The target was the damage-inducible protein DinB from Acinetobacter, or possibly one domain of it. The binding site spanned parts of two helices and the long loop between them, with exposed hydrophobic side chains next to a cluster of lysines and arginines.

Target sequence: MDIQTFQLFARYHIWATHQLCISLTNLSDEDFQKNCGLFFHSIFGTLNHLLVAEQHIWFSRFKYGISPKLHLDQILENDRHRLIKRIKKGCYAWQEFIHDLNQTTLDSDIHYTNTRGQNMTLPFAATLLHVFNHATHHRGQITAVMTNLGYQSPELDMLFMLMEDQKI

Starting minibinder, 63 residues: QSLSDEERLRMVLELLIEMIEAYFNSDGSDDDDEDVEIYTMEEIEAYAELFIELAKKIKAKQQ

A model of the two together, with the target as the first chain:
Amino acid sequence: MDIQTFQLFARYHIWATHQLCISLTNLSDEDFQKNCGLFFHSIFGTLNHLLVAEQHIWFSRFKYGISPKLHLDQILENDRHRLIKRIKKGCYAWQEFIHDLNQTTLDSDIHYTNTRGQNMTLPFAATLLHVFNHATHHRGQITAVMTNLGYQSPELDMLFMLMEDQKI
Amino acid sequence: QSLSDEERLRMVLELLIEMIEAYFNSDGSDDDDEDVEIYTMEEIEAYAELFIELAKKIKAKQQ
Repeated sequence: MDIQTFQLFARYHIWATHQLCISLTNLSDEDFQKNCGLFFHSIFGTLNHLLVAEQHIWFSRFKYGISPKLHLDQILENDRHRLIKRIKKGCYAWQEFIHDLNQTTLDSDIHYTNTRGQNMTLPFAATLLHVFNHATHHRGQITAVMTNLGYQSPELDMLFMLMEDQKI
Repeated sequence: QSLSDEERLRMVLELLIEMIEAYFNSDGSDDDDEDVEIYTMEEIEAYAELFIELAKKIKAKQQ
């Protein structure tokens, strides 16, 4: 996989997250926090998981090679509006990180210490792909819950982003 | 190319300084300025623990 492919994934990550966050403004506070049977219980819990897992743990692993001491289900941000702002803003850090990446690094391994202090070595490109795949997985969970609650969920197919680029 | 543990320690310190400055300079007015960074004390604590862990790792290598 090449740098340009990851530049596309980073752009889609920003675009899809922005579309989702616009739609999330329509939810009541009750529905935002309602336990809907997701792994992280609610939309609120799932968004906090994205903040923890992607913007803190995985970003720190790629940039610093170590993991901050956070639990995957930790509630980092209790305020709904700050949480949504932070989810939107933190996506740009991945685009910036990828902009500075070179192909040699991408073809190598990532090295990091996990939260248990163990040294890990994984394929860099496949592990970076995991981050964007993880984001798509959880956005899909959120949109499914939004539909089940009676809200109009956003259309997050990457195809729609690509069609916007072509002004189709 | 991976950073050294010493370089990582310096970067985590710089991040902590930025987070602490943003935390204490927030006046709560939060006027929809999307450039304003907002951090919680839980985040600051997590990176402070990371800093201590890096310092211990460096100290252990100097035996």

All structures and binding outcomes described here were computational predictions, and none was measured.

In the starting design, R8, M11 and L15 on the binder's first helix gathered around target Y64. The binder's connecting loop ran past the basic target residues R82, R86 and K89. On its second helix, E43 and Y47 hydrogen-bonded to target H56, while A46, L50 and their neighbours followed the target loop from I66 to L70. Each mutant was made from, and compared with, the best design so far, called the template.

## Mutant 1: I38Y and L50V

With I38Y in the connecting loop and L50V in the second helix, the design was predicted to bind much better. Y38 kept the isoleucine's contact with target R82 and its backbone hydrogen bond to R86, and also lay against R86, as aromatic rings often do with arginine. Where L50 had met only target I66, the shorter valine nestled among I66, P68 and K69. Either improved fit could have outweighed the loss of binder T40's hydrogen bond to the target L76 backbone. This mutant became the template.

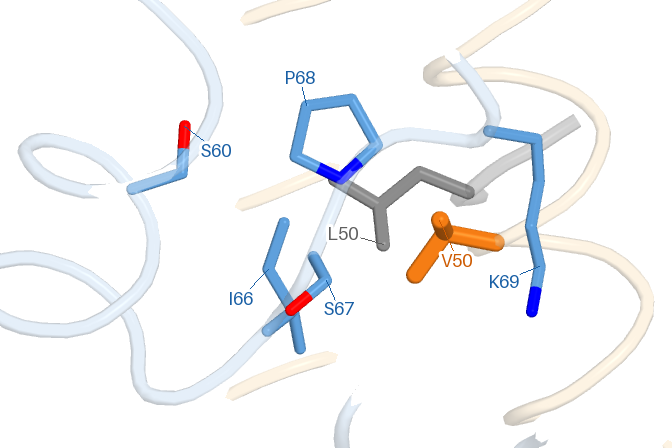
L50V with target S60, I66, S67, P68 and K69, showing the old side chain in gray, the new one in orange and target residues in blue. In every panel, a dashed line is a polar contact in that particular model; the description keeps to bonds found in a majority of the models.

## Mutant 2: L3F and E42D

L3F near the N-terminus and E42D in the second helix were together predicted to be helpful. Phenylalanine rested against target Y64 as leucine had, and aspartate, like glutamate, only grazed target L70, Q74 and L76. Binder V36 lost a backbone hydrogen bond to target K89. An aromatic partner may suit Y64, but the contacts did not clearly explain the gain. Both mutations were carried forward into the template.

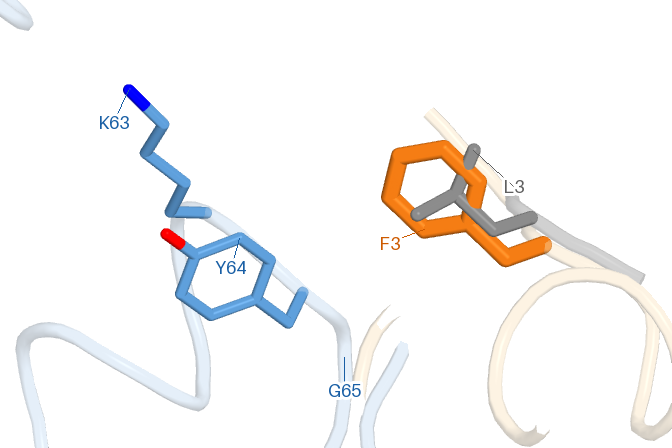
L3F beside target K63, Y64 and G65.

## Mutant 3: S2N and E45I

Predicted binding was about the same with S2N at the N-terminal end and E45I in the second helix. Asparagine took over the serine's contact with target H111, and neither side chain at binder position 45 engaged the target steadily. The template was kept.

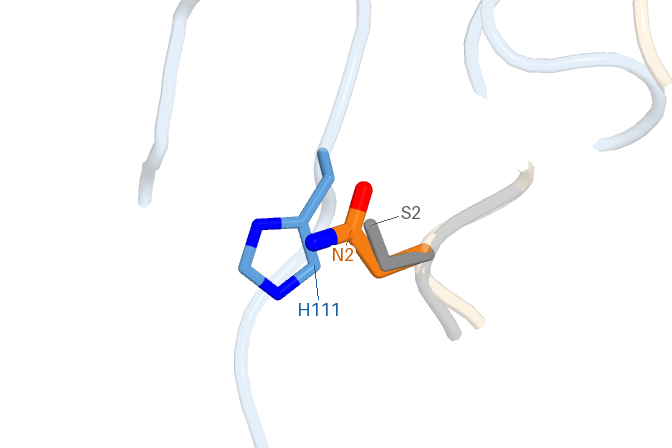
S2N next to target H111.

## Mutant 4: R8S and A46V

The mutant combining R8S in the first helix with A46V in the second was predicted to bind worse. R8 had hydrogen-bonded to the backbone of target G65 and H111 and lain along G65 and I66, whereas the short serine met only Y64. V46 still touched target P68 and L70 but lost the alanine's contact with K69, including a hydrogen bond between the backbones. The binder shifted, and its S2 and F3 left their target partners. Lost reach at position 8 or added bulk at 46 could have been responsible, and neither mutation was kept.

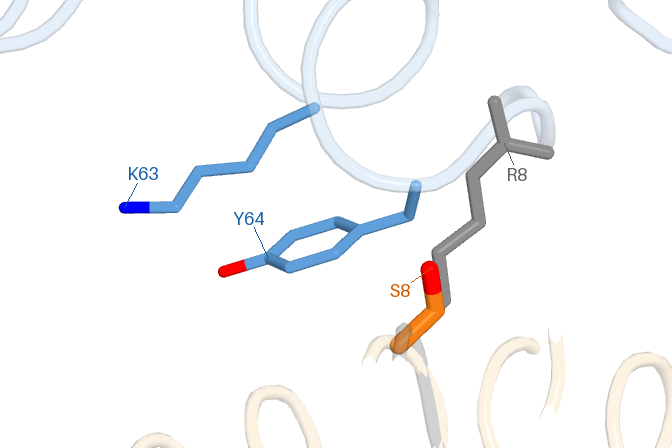
R8S near target K63 and Y64, with the old binder laid onto the new pose.

## Mutant 5: Q1M and S26D

Q1M at the N-terminus and S26D in the first helix were predicted to be harmless, with no real gain. The first residue stayed at the fringe, brushing target S108 and H111. D26 formed a salt bridge with target R82 where serine had made no lasting contact. Such bridges often add little, because the charges must give up water to pair. The template did not change.

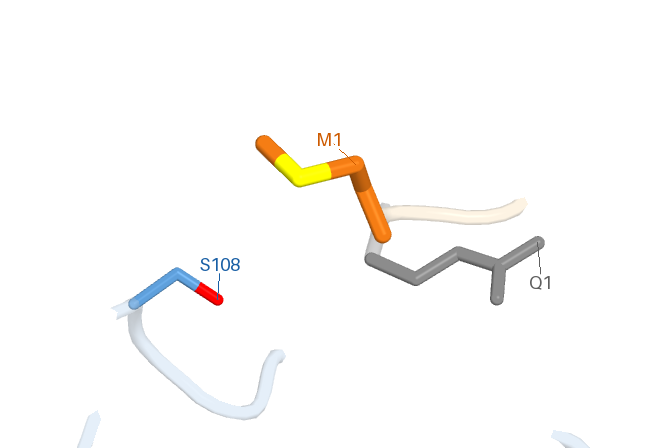
Q1M near target S108.

## Mutant 6: M11H and E18R

Two mutations in the first helix, M11H and E18R, left predicted binding essentially unchanged. H11 sat against target Y64 as methionine had and added a hydrogen bond to its backbone, while position 18 stayed off the interface. Elsewhere, binder F3 gained contact with target K63 and G65, binder R8 lost its bond to target H111, and binder K57 switched from target G117 to N119. These changes may have cancelled out, and the template was retained.

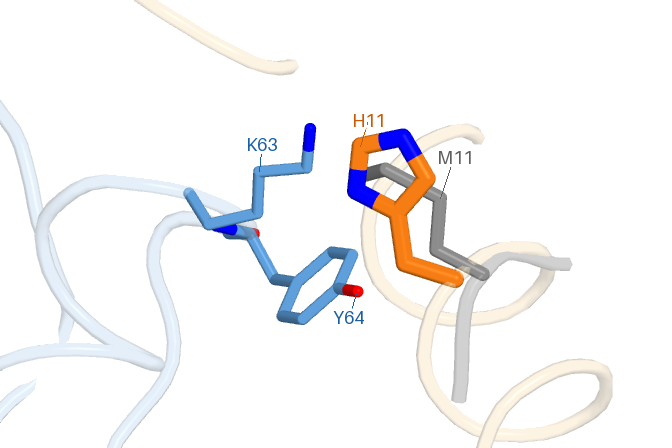
M11H alongside target K63 and Y64.

## Mutant 7: E34W and Y47W

Introducing E34W in the connecting loop and Y47W in the second helix was predicted to be very harmful. Y47 had hydrogen-bonded to target H56 and S60, its ring lying against H56, I66 and P68. Tryptophan touched S60, I66 and P68 but lost the hydrogen bonds, and binder A46 slipped off target P68. W34 reached target K88, K89 and Y92, where glutamate had only skimmed K89. That extra surface apparently could not offset the disruption around position 47, and the mutant was dropped.

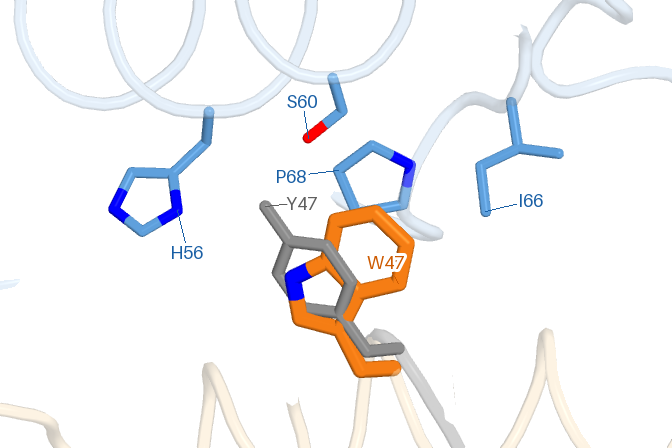
Y47W among target H56, S60, I66 and P68.

## Mutant 8: E37Y and D42T

The prediction was neutral for E37Y in the connecting loop with D42T in the second helix. Y37 leaned on target K89 in place of the glutamate's salt bridge, and binder D35 took up a bridge to that lysine, suggesting that the loop's acids could substitute for one another. T42 made firmer contact with target L76 than aspartate had. Neither mutation was adopted.

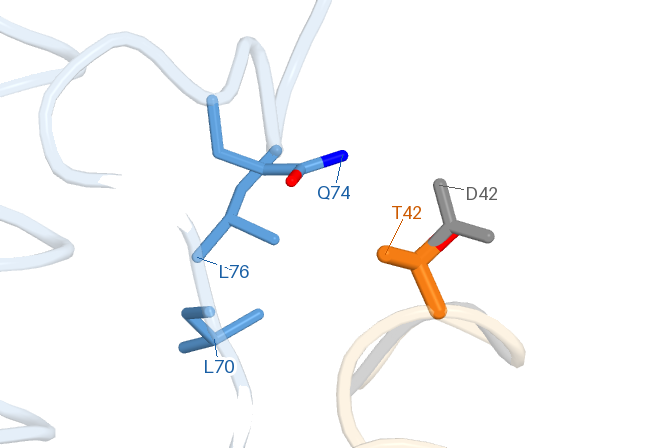
D42T facing target L70, Q74 and L76.

## Mutant 9: L15M and T40W

Worse binding was predicted for L15M in the first helix together with T40W in the connecting loop. Methionine preserved the leucine's contact with target Y64. T40 had lightly touched target L76 and R86, whereas tryptophan hydrogen-bonded to E77 and rested on R82. These contacts did not account for the decline, and the template stayed.

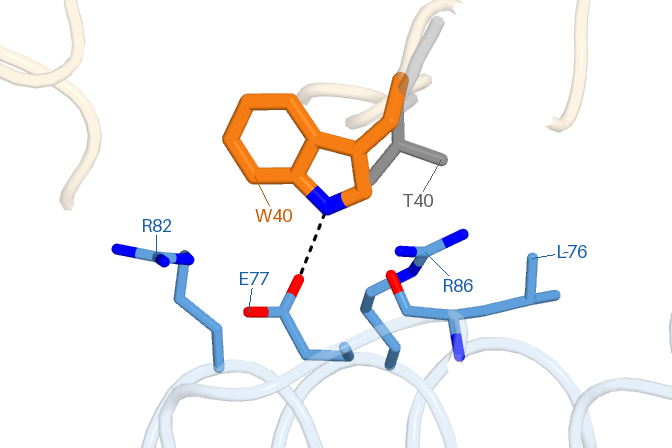
T40W with target L76, E77, R82 and R86.

## Mutant 10: Q1M and T40H

Pairing Q1M with the loop mutation T40H was predicted to make little difference. Methionine again hovered at the edge of the site, and H40 gained contact and a hydrogen bond with target E77. Tryptophan at this position had also bonded to E77, so reaching that residue did not seem sufficient for a gain. The mutations were not carried forward.

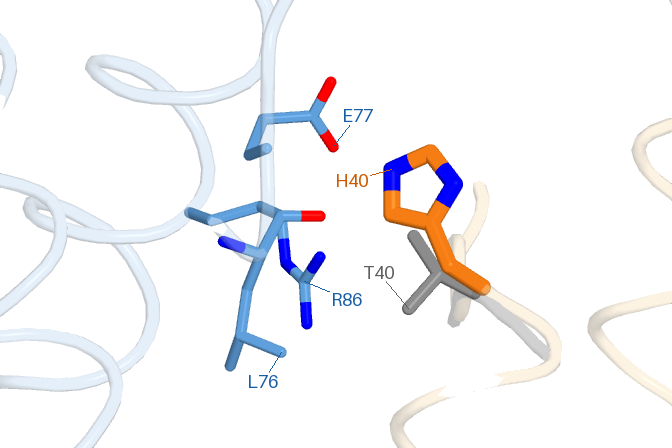
T40H with target L76, E77 and R86.

## Mutant 11: Y47F and V50W

With Y47F and V50W, both in the second helix, the design was predicted to bind much worse. It could not be placed reliably on the target, so its new contacts were unknown. Phenylalanine lacks the hydroxyl that let Y47 bond to target H56 and S60, and tryptophan may have been too large for the valine's niche among target I66, P68 and K69. The effects could not be separated, and the mutant was discarded.

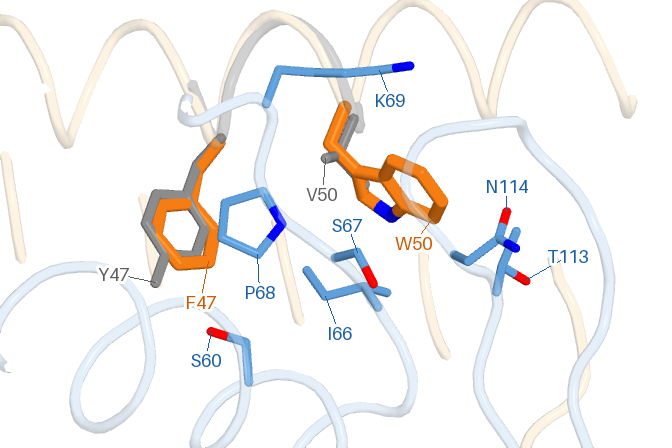
V50W and Y47F with target S60, I66, S67, P68, K69, T113 and N114.

## Mutant 12: D31E and Y47T

D31E in the connecting loop and Y47T in the second helix were predicted to be strongly harmful. Threonine made only faint contact with target P68 and none with H56, S60 or I66. It has a hydroxyl, but presumably held it too close to the backbone to replace tyrosine's. E31 also gave up the aspartate's salt bridge with target R82, forming a backbone hydrogen bond to K85 instead. The template stood.

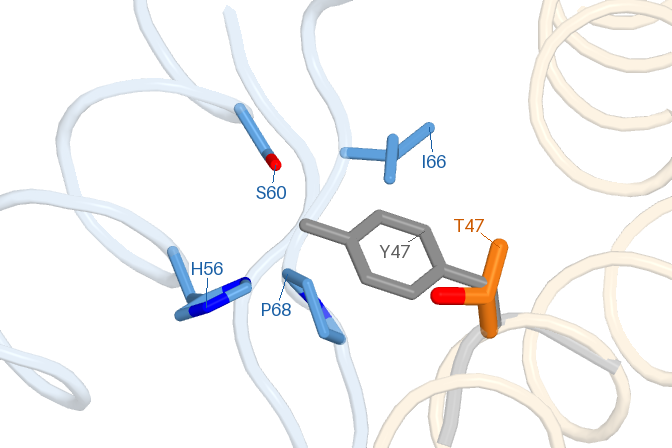
Y47T with target H56, S60, I66 and P68.

## Mutant 13: L15I and A46L

Much worse binding was predicted when L15I in the first helix accompanied A46L in the second. Position 15 remained against target Y64. L46 still touched target P68, K69 and L70, but the alanine's backbone bond to K69 disappeared. Binder E49 and V50 also lost contact with K69, as did binder E43 with target L76. The larger side chain probably propped the helix away from the target loop. Both mutations were set aside.

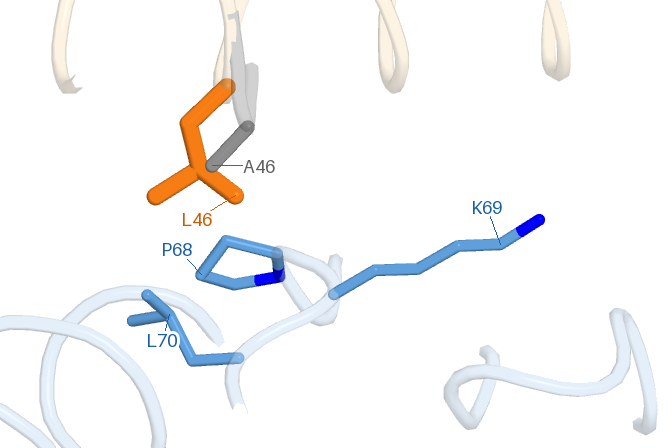
A46L beside target P68, K69 and L70.

## Mutant 14: D33A and Y47R

The mutant carrying D33A in the connecting loop and Y47R in the second helix was predicted to bind far worse. Arginine kept a hydrogen bond to target H56 but lost the bond to S60 and the ring's nonpolar contacts, suggesting that a polar tip alone was insufficient. A33 made a backbone hydrogen bond to target K85, which aspartate had scarcely reached. Farther away, binder R8 changed backbone partners, and binder S2 and F3 disengaged. The template was unchanged.

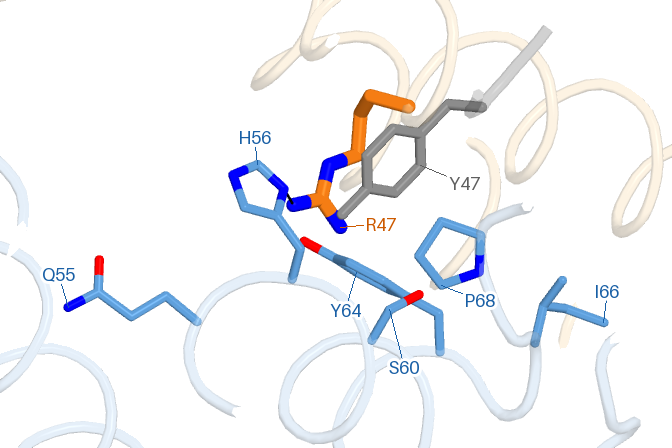
Y47R among target Q55, H56, S60, Y64, I66 and P68.

## Mutant 15: D31N and I58V

D31N in the connecting loop and I58V late in the second helix were predicted to be harmless. The uncharged asparagine lost the salt bridge to target R82 and merely brushed K85, while position 58 had no stable target contact before or after. The bridge therefore appeared dispensable, but with no gain the template was kept.

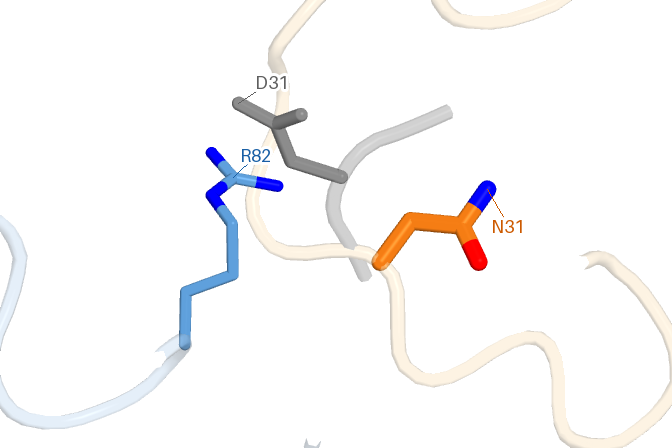
D31N near target R82.

## Mutant 16: F3A and L54F

Combining F3A near the N-terminus with L54F in the second helix was predicted to be harmful. Alanine gave up the phenylalanine's contact with target Y64. F54 settled against target I66 and T113, where leucine had hardly reached I66, and binder E53 gained a hydrogen bond to the target G117 backbone. Losing the ring at position 3 plausibly cost more than these additions returned, although neither mutation was tried alone. The mutant was not retained.

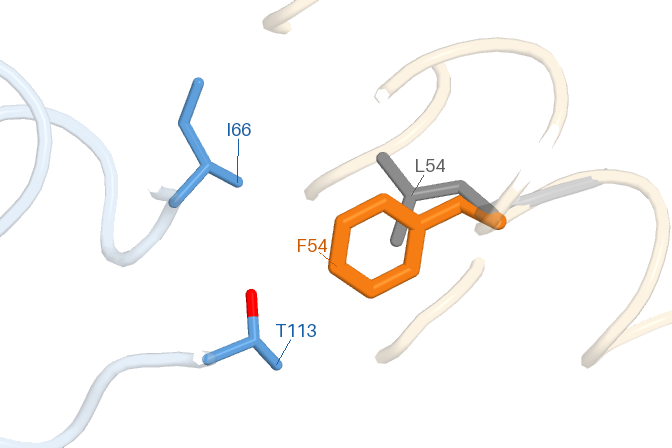
L54F next to target I66 and T113.

## Mutant 17: A46M and E53Q

The design with A46M and E53Q, both in the second helix, was predicted to bind worse. M46 touched only target L70, losing P68 and the backbone bond to K69, and Q53 lost the glutamate's salt bridge to K69. Binder E43, E49 and V50 shed the same contacts as with A46L, again pointing to crowding at position 46. New contacts from binder L54 and K57 did not appear to compensate, and the template remained.

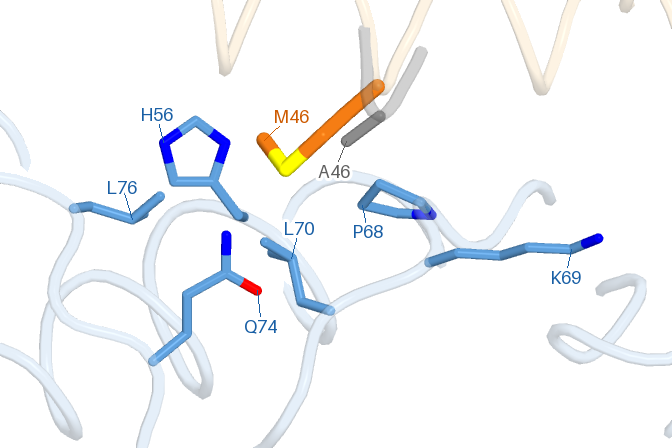
A46M with target H56, P68, K69, L70, Q74 and L76.

## Mutant 18: F3W and E43Y

F3W near the N-terminus and E43Y in the second helix were predicted to be highly harmful. Y43 stayed against target H56 and L76 and hydrogen-bonded to R86, but lost the glutamate's hydrogen bond to H56 and its salt bridge with R86. W3 only skimmed target K63, Y64 and G65, where phenylalanine had sat firmly on Y64. The missing charge and the looser ring may both have contributed, and neither mutation was kept.

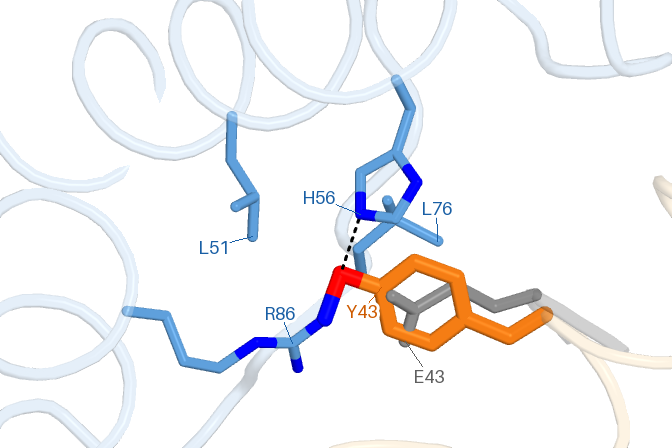
E43Y among target L51, H56, L76 and R86.

## Mutant 19: D35H and E43D

Predicted binding held steady with D35H in the connecting loop and E43D in the second helix. Position 35 remained only marginally in touch with target K89. The shorter D43 no longer lay against target H56, yet kept the hydrogen bond to it, the contact with L76 and the salt bridge with R86. This suggested that the carboxylate mattered more than side-chain length. The template was not replaced.

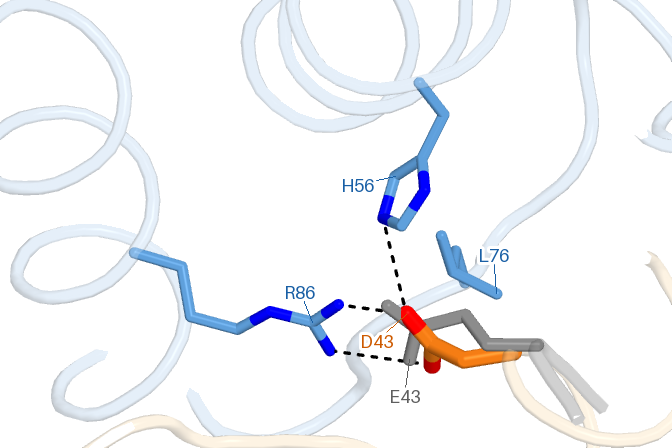
E43D with target H56, L76 and R86.

## The best design and what the target favored

The best design was mutant 2, carrying L3F, I38Y, E42D and L50V. It was predicted to bind much better than the starting design, with a confidently modelled interface.

Final sequence: QSFSDEERLRMVLELLIEMIEAYFNSDGSDDDDEDVEYYTMDEIEAYAEVFIELAKKIKAKQQ

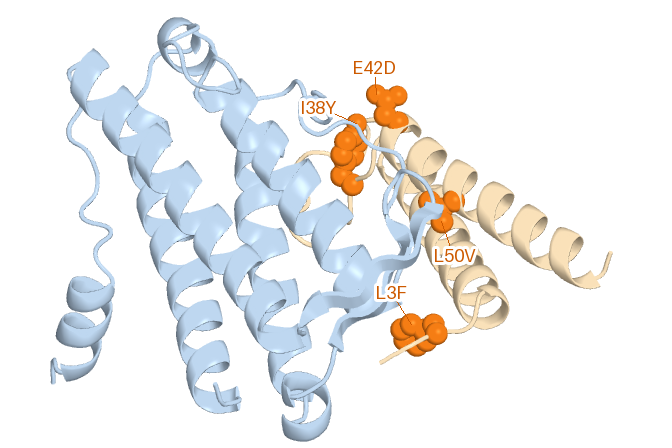
The whole final complex, with the target in pale blue, the binder in pale orange and side chains that differ from the start as orange spheres.

The predictions favored a second helix lying close against the target loop, although mutations always came in pairs and individual roles remained inferences. Binder position 47 did best with tyrosine, whose ring covered target I66 and P68 while its hydroxyl reached H56 and S60. Position 46 did best with alanine, apparently small enough to allow the backbone bond to target K69. Position 43 accepted either glutamate or aspartate to link target H56 and R86. The largest predicted gain came with a compact valine at 50 and a tyrosine at 38, the latter against target R82 and R86.

Around target Y64, the predictions favored phenylalanine at binder position 3, alongside M11 and L15, with R8 reaching the nearby target backbone. Histidine was tolerated at 11, as were the changes tried at peripheral positions such as 1, 2, 18, 45 and 58. Adding or removing a salt bridge to target R82 made little computed difference.

The predictions argued against replacing binder Y47, enlarging A46 or putting an aromatic residue in place of the acid at 43. Every mutant that introduced a tryptophan was also predicted to bind worse, and new contacts at the rim never made up for lost hydrogen bonds at binder positions 43, 46 and 47.